# Side-chain changes in a nanobody designed against the toxin HicA

The starting design was a 120-residue nanobody (VHH) modelled against the bacterial toxin HicA. All structures, and all judgments of whether a change strengthened, weakened or preserved binding, came from computation rather than measurement.

Target: MGKKEKILEQARRNPQGLSFDDFESLLLLCRWELKRQRGSHRFWYSPNKYRISIQPMKDGKAKAYQVKQFLETYDRENG

Starting design: DVQLVESGGGLVQAGGSLGLSCAASGTIDNIFRIGWYRQAPGKQREMVATSKLPIVINYADSAKGRFTISRDNAKNTVYLQMNSLKPEDTAVYYCNYKLIGFSEENDQYWGQGTQVTVSS

Co-folded model of the target and the binder:
């Protein structure tokens, strides 16, 4: 099982437990591009140019609803 | 098998400057984050500066405005320019490369460190 598939499995099973670093690694592995940072917000674009805005929680975890937004877009784009 | 070697440390007077280098023995692919960390005697290692996804640079509050992280990919080398040095900057400085991937797998490299001593 590759690195992308491991993080993707964790994101689906427990999005609330995913670290922000792991979330951004997942985006990179899925070929999303970080185009811009404004303050704590980072704007990532999917291969089909869908944009999401993400930021870390104070404890360094990803925000579950942002992980879910990513998963919805990812699933729509990859079937 | 990649090794990281820091250099550029030494003894410097307060208010002075030092440039640290971290040379990698080969090309490292899939870099997530490059960073400089330091550890003073009796203290825990702390982040000084990191460069993530080329456009995201973070500095510890103690380093902000005084230190600059940069890199030269052609030379596989990361730099830390340290200006306006203070005695509290005295520490062993380490470079670190973290690869893209699950953090639980701990895919990263550490150098052995270079000593920086700032006298008053």
């Amino acid at each position: 099982m590759g690195k992308k598939e491991k993080i993707l499995e964790q994101a689906r099973r427990n999005p609330q437990g995913l670290s922000f670093d792991d979330f951004e690694s997942l985006l990179l592995l899925c070929r999303w591009e970080l185009k811009r940072q404004r303050g704590s917000h980072r704007f990532w674009y999917s291969p089909n140019k869908y944009r999401i805005s993400i930021q870390p929680m104070k404890d360094g975890k990803a925000k579950a609803y942002q992980v879910k937004q990513f998963l919805e877009t990812y699933d729509r784009e990859n079937g | 098998d990649v090794q990281l070697v820091e250099s550029g440390g030494g003894l410097v007077q307060a208010g002075g400057s030092l440039g640290l280098s971290c040379a990698a023995s080969g090309t490292i692919d899939n870099i997530f984050r490059i960073g400089w960390y330091r550890q003073a005697p009796g203290k825990q290692r702390e982040m000084v500066a990191t460069s993530k996804l080329p456009i995201v640079i973070n500095y510890a509050d103690s380093a902000k405005g005084r230190f600059t992280i940069s890199r030269d990919n052609a030379k596989n080398t990361v730099y830390l320019q340290m200006n306006s040095l203070k005695p509290e900057d005295t520490a062993v400085y380490y470079c670190n490369y973290k690869l893209i991937g699950f953090s639980e797998e701990n895919d990263q490299y550490w150098g052995q460190g270079t000593q920086v001593t700032v006298s008053s």

Numbering is sequential along each chain and follows no antibody convention. The binder's CDR3 lay across the target helices bearing K3, K6, D22 and S25. In CDR1, F32 rested on the second of these helices, while R33 paired with target D21. CDR2 anchored K52 at target D21 and E24 and spread L53, I55 and V56 over the neighboring strands. Each step began from the best design so far, called the parent.

## 1. S103→R

Binder S103 in CDR3 hydrogen-bonded to target D22 through both backbone and side chain. The arginine variant was strongly disfavored by the calculation and was dropped. Only the backbone bond survived, no salt bridge formed, and binder L53 lost target L28, L34 and W44. The long side chain may have shifted the whole binder.

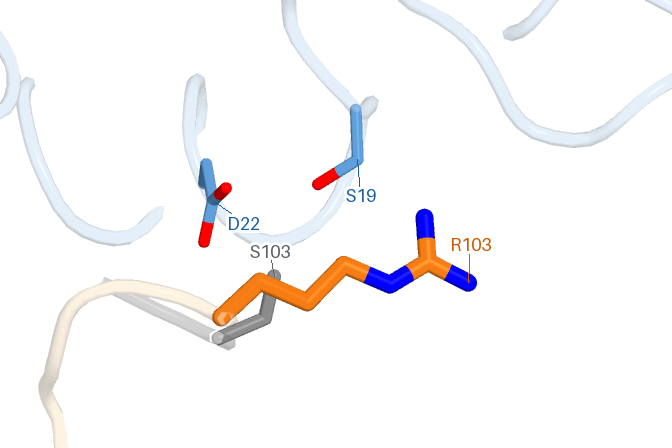
S103→R near target S19 and D22, with the old side chain gray, the new one orange and target residues blue. These views use one predicted model apiece and draw its polar contacts as dashes; the discussion ignores those that don't recur across predictions.

## 2. K98→R

Binder K98 in CDR3 had no persistent contact with the target. This variant outperformed the parent in silico and replaced it. R98 had no persistent contact either, so the interface did not explain the gain.

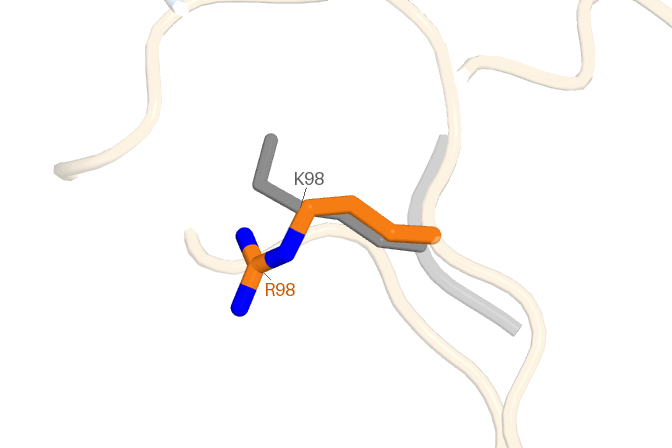
K98→R, with no target residue close enough to be drawn.

## 3. F32→W, S103→Y and D107→N

Binder F32 lay against target D21, E24 and L28, S103 bonded to target D22, and D107 formed a salt bridge with target K3. The combination was a far poorer predicted binder and was discarded. It could not be placed reliably on the target. Added bulk and a lost charge were both plausible causes, but their effects could not be separated.

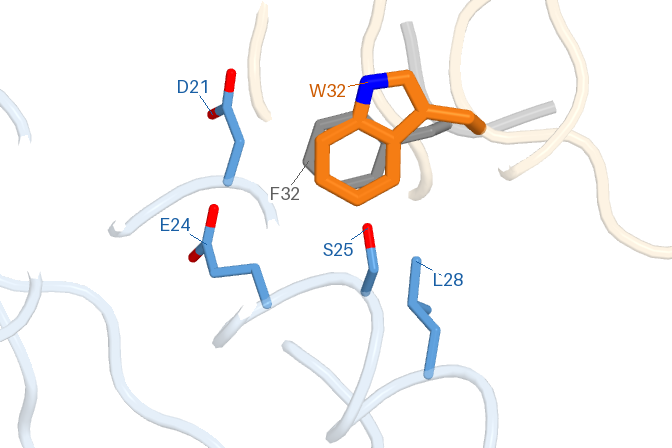
F32→W beside target D21, E24, S25 and L28.

## 4. S103→R

The change from step 1 was applied to the parent carrying R98, where S103 still held target D22. It again underperformed badly in silico, and serine stayed. This time no dependable binding arrangement emerged, suggesting that a nearby acid was not enough to make arginine fit.

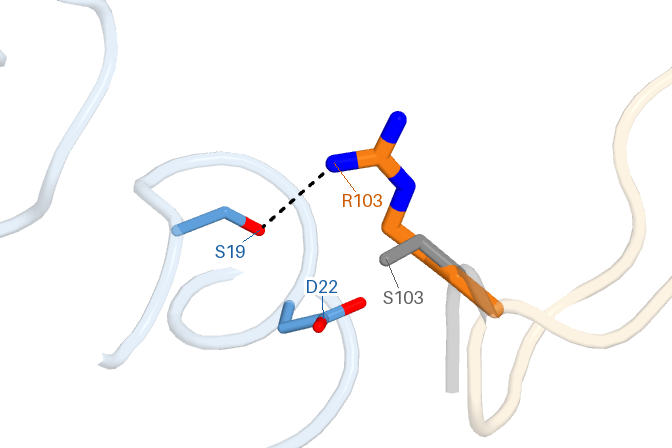
S103→R alongside target S19 and D22.

## 5. F102→L

Binder F102 in CDR3 touched target I7, Q10 and D22. Leucine was predicted to be advantageous and was carried forward. It retained target I7 and Q10 and exchanged D22 for K6. A smaller, flexible hydrophobic group probably fitted this helix surface better than a rigid ring.

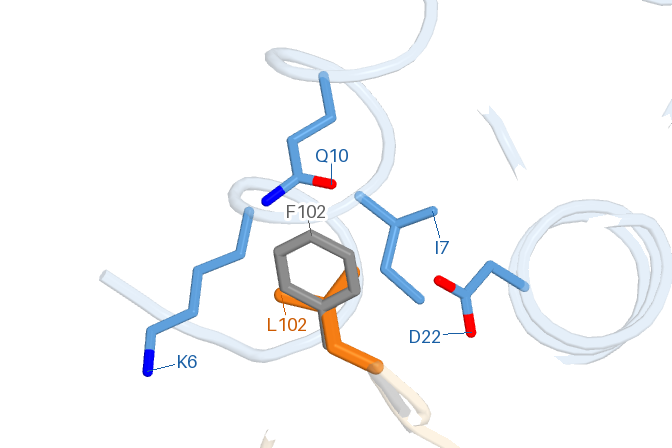
F102→L among target K6, I7, Q10 and D22.

## 6. D29→E, I34→V and I100→A

Binder D29 and I34 in CDR1 made no lasting target contacts. I100 in CDR3 touched target S25, L28 and L29, and its backbone bonded to target K3. The calculation favored the trio, which became the new parent.

Binder E29 and V34 remained out of contact, and A100 kept everything except target L28. Binder N30 gained target L29 and L53 gained target E24, while F32 lost target L28 and L102 lost target K6. The smaller alanine may have let the loops resettle, although no single change could be credited.

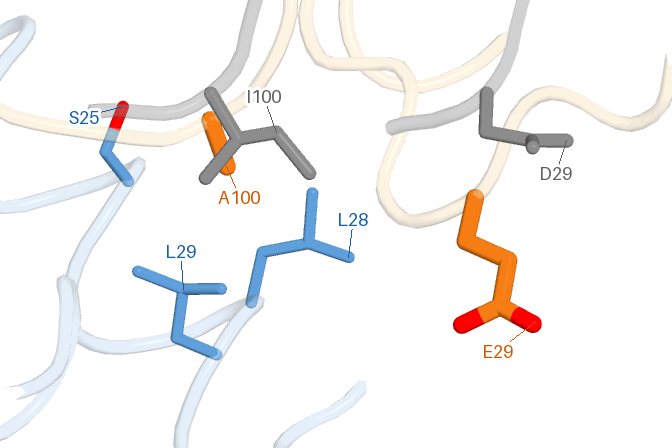
I100→A and D29→E, with target S25, L28 and L29.

## 7. G101→Y

Binder G101 in CDR3 made a backbone hydrogen bond to target S25. Tyrosine was predicted to be severely damaging and was not kept. The bond disappeared, Y101 only grazed target K3 and D22, and binder L102 lost target Q10. The backbone's close approach probably left no room for a ring.

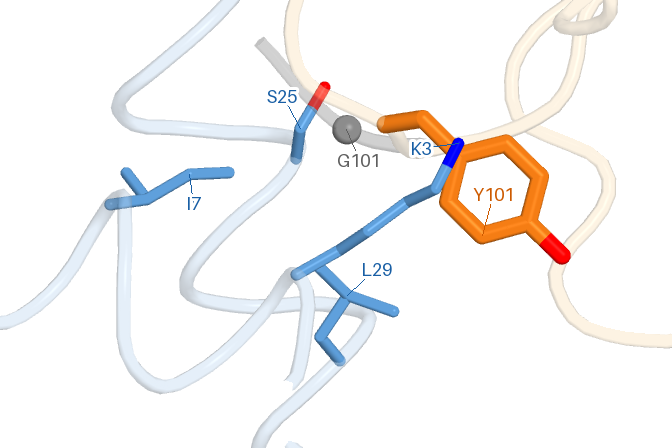
G101→Y with target K3, I7, S25 and L29.

## 8. K52→N, E105→W and D107→W

All three binder residues formed salt bridges: K52 with target D21 and E24, E105 with target K6, and D107 with target K3. K52 also lay near the like-charged target R42. The variant was a much poorer predicted binder, so the parent stood. N52 fell out of contact, while W105 leaned on target K3, K6 and I7, and W107 on K3. Aromatic packing apparently could not repay the lost charge pairs, whose individual worth remained unknown.

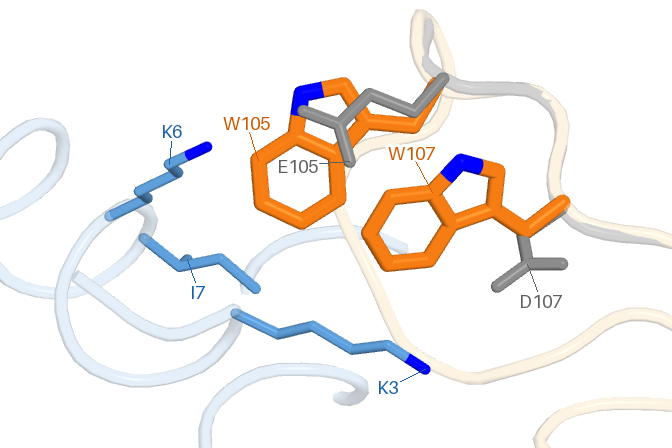
E105→W and D107→W beside target K3, K6 and I7.

## 9. A100→F

Binder A100 sat against target S25 and L29, with its backbone bonded to target K3. Phenylalanine was heavily disfavored by the calculation and was set aside. It kept the bond but traded target S25 for L28. Among other shifts, binder N30 lost target L29, and L53 lost target E24 and L34. The ring seemed to push the neighboring loops out of register.

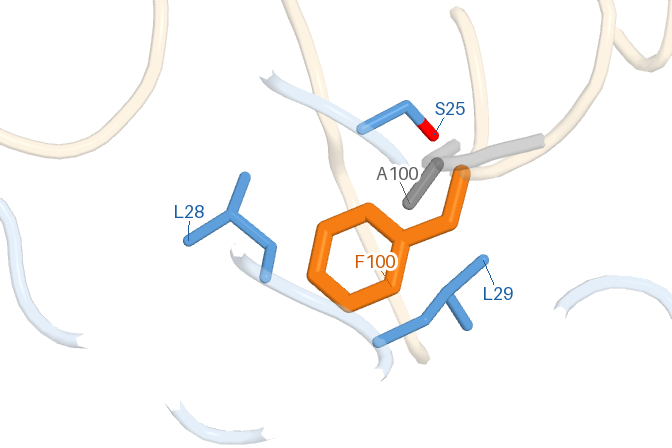
A100→F against target S25, L28 and L29.

## 10. I55→N

Binder I55 in CDR2 covered the target strand residues L34 and R36. Asparagine underperformed in silico, and isoleucine was retained. N55 disengaged, and binder L53 lost target E24, L34 and W44, though it gained a backbone bond to target R42. A polar amide was probably a poor partner for a leucine and the aliphatic stem of an arginine.

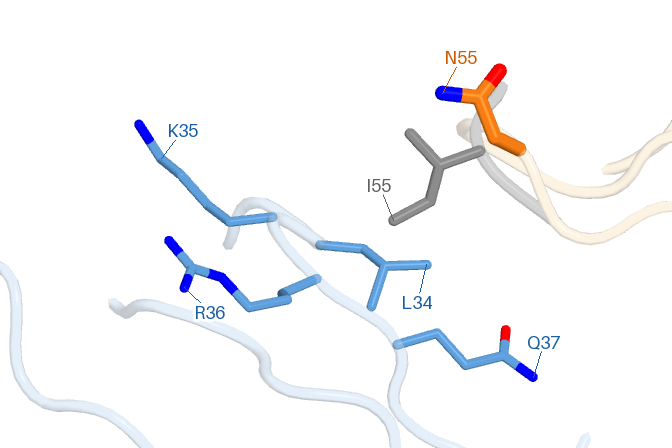
I55→N near target L34, K35, R36 and Q37.

## 11. S103→E

Binder S103 still made its backbone and side-chain bonds to target D22. Glutamate was predicted to be tolerated, performing about as well as the parent, which stayed in place. E103 kept the backbone bond despite lying near the like-charged target D21 and D22, and binder L102 gained target D22. Charge complementarity therefore did not explain this position, and the serine hydroxyl appeared dispensable.

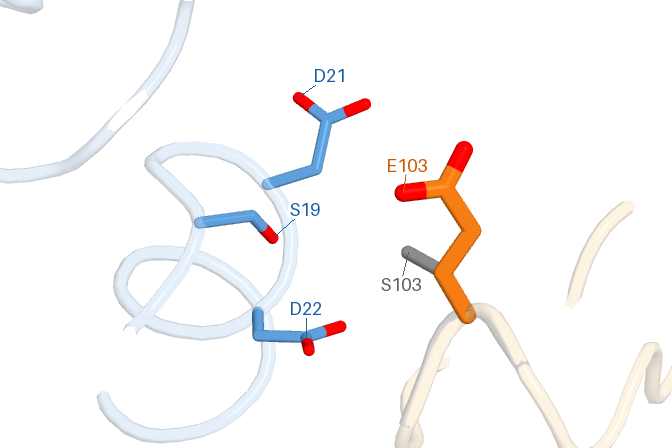
S103→E with target S19, D21 and D22.

## 12. A100→S

The methyl group of binder A100 touched target S25 and L29. Serine gave a poorer predicted binder and was not adopted. It preserved the backbone bond to target K3 and the contact with L29 but lost S25. Since the size changed little, the cost plausibly came from placing a hydroxyl in a partly hydrophobic site.

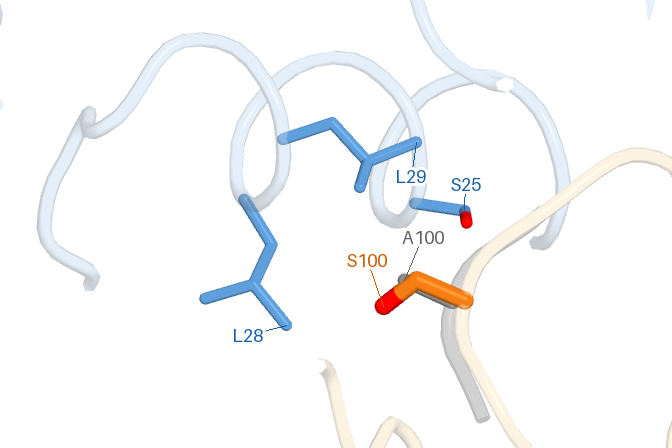
A100→S beside target S25, L28 and L29.

## 13. N30→Q, G101→T and S103→R

Binder N30 in CDR1 touched target L29 and hydrogen-bonded to target R31, while G101 and S103 bonded to target S25 and D22, respectively. Together the changes were predicted to be highly damaging, and none was kept. All three new residues made only glancing contacts, and binder A100 lost its bond to target K3. S103→R alone had been strongly disfavored in earlier parents, so the other two could not be judged.

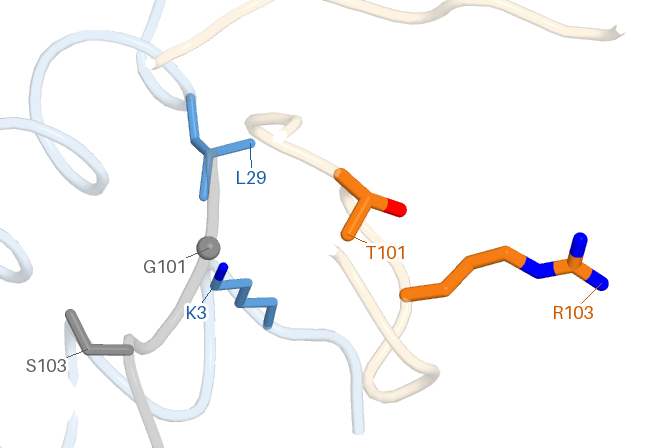
G101→T and S103→R with target K3 and L29, the parent overlaid on the variant's pose.

## 14. A100→E

Binder A100 again began in contact with target K3, S25 and L29. Glutamate fell far below the parent in silico and was rejected. It kept the backbone bond to target K3 without forming a salt bridge, and lay against target L28 and L29, while binder N30 lost target L29. A carboxylate between leucines would likely shed water without compensation.

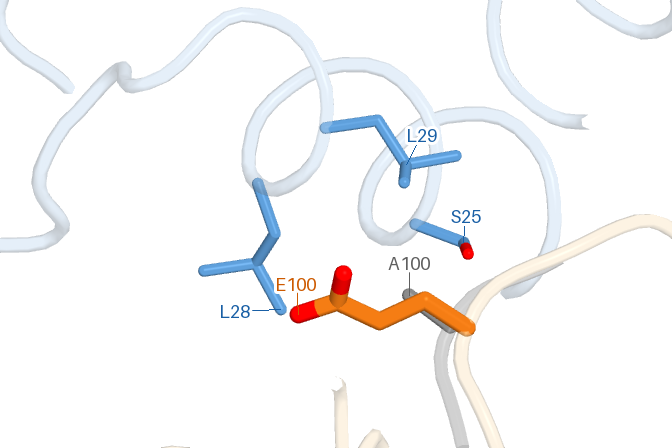
A100→E next to target S25, L28 and L29.

## 15. F32→V

The ring of binder F32 spanned target D21, E24 and S25. The calculation strongly disfavored valine, leaving the parent unchanged. V32 merely brushed target S25 and L28, and was probably too short to cover this stretch of helix.

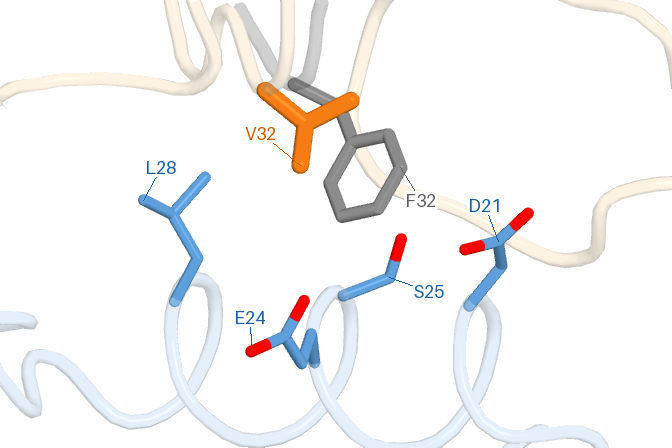
F32→V facing target D21, E24, S25 and L28.

## 16. G101→E

Binder G101 supplied the backbone bond to target S25. The glutamate variant was a far weaker predicted binder and was not carried forward. E101 formed a salt bridge with target K3, and binder R98 formed one with target D21. However, the backbone bonds from position 101 to target S25 and from A100 to target K3 both vanished. As with tyrosine, a side chain here appeared to unseat the loop.

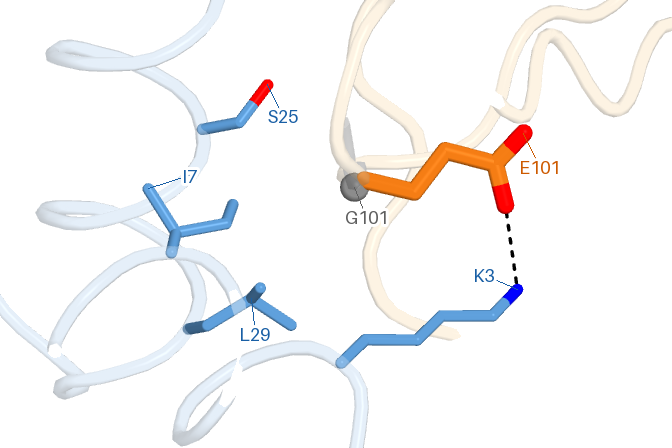
G101→E among target K3, I7, S25 and L29.

## Final design

The best design was the product of step 6, carrying D29→E, I34→V, K98→R, I100→A and F102→L. It was a far better predicted binder than the start, with a confidently modelled interface.

Final sequence: DVQLVESGGGLVQAGGSLGLSCAASGTIENIFRVGWYRQAPGKQREMVATSKLPIVINYADSAKGRFTISRDNAKNTVYLQMNSLKPEDTAVYYCNYRLAGLSEENDQYWGQGTQVTVSS

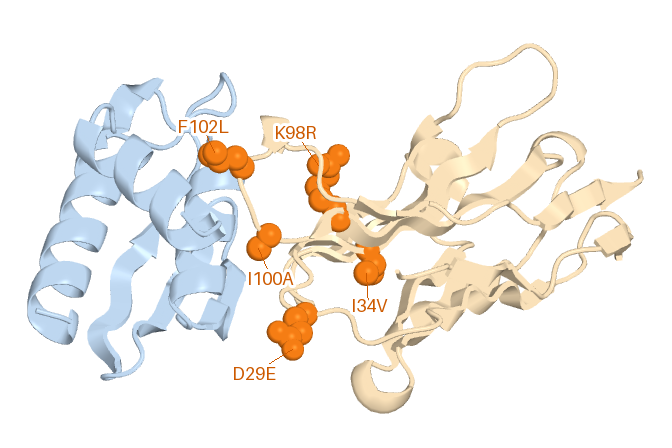
The final complex, with the target pale blue, the binder pale orange and side chains that differ from the start as orange spheres.

## What the predictions favor against HicA

The predictions favored a close-fitting CDR3 whose backbone at binder positions 100, 101 and 103 bonded to target K3, S25 and D22. Position 100 suited a small nonpolar residue, 101 suited glycine, and 102 preferred leucine to phenylalanine against target I7 and Q10. Position 103 accepted serine or glutamate. Arginine was preferred to lysine at 98 for reasons the contacts did not reveal.

Around this core, the favored binder kept an aromatic F32 on the helix bearing target D21 and E24, and hydrophobic L53 and I55 on the strands. Binder R33 and K52 met the target's acidic patch, and E105 and D107 met its lysines, although none of these charges was tested alone.

The calculations argued against bulky aromatic, polar or acidic side chains at 100, replacing glycine 101, arginine at 103, shrinking F32, making position 55 polar, and removing several salt bridges at once. New charge pairs did not compensate when the CDR3 backbone lost its hold on the helices.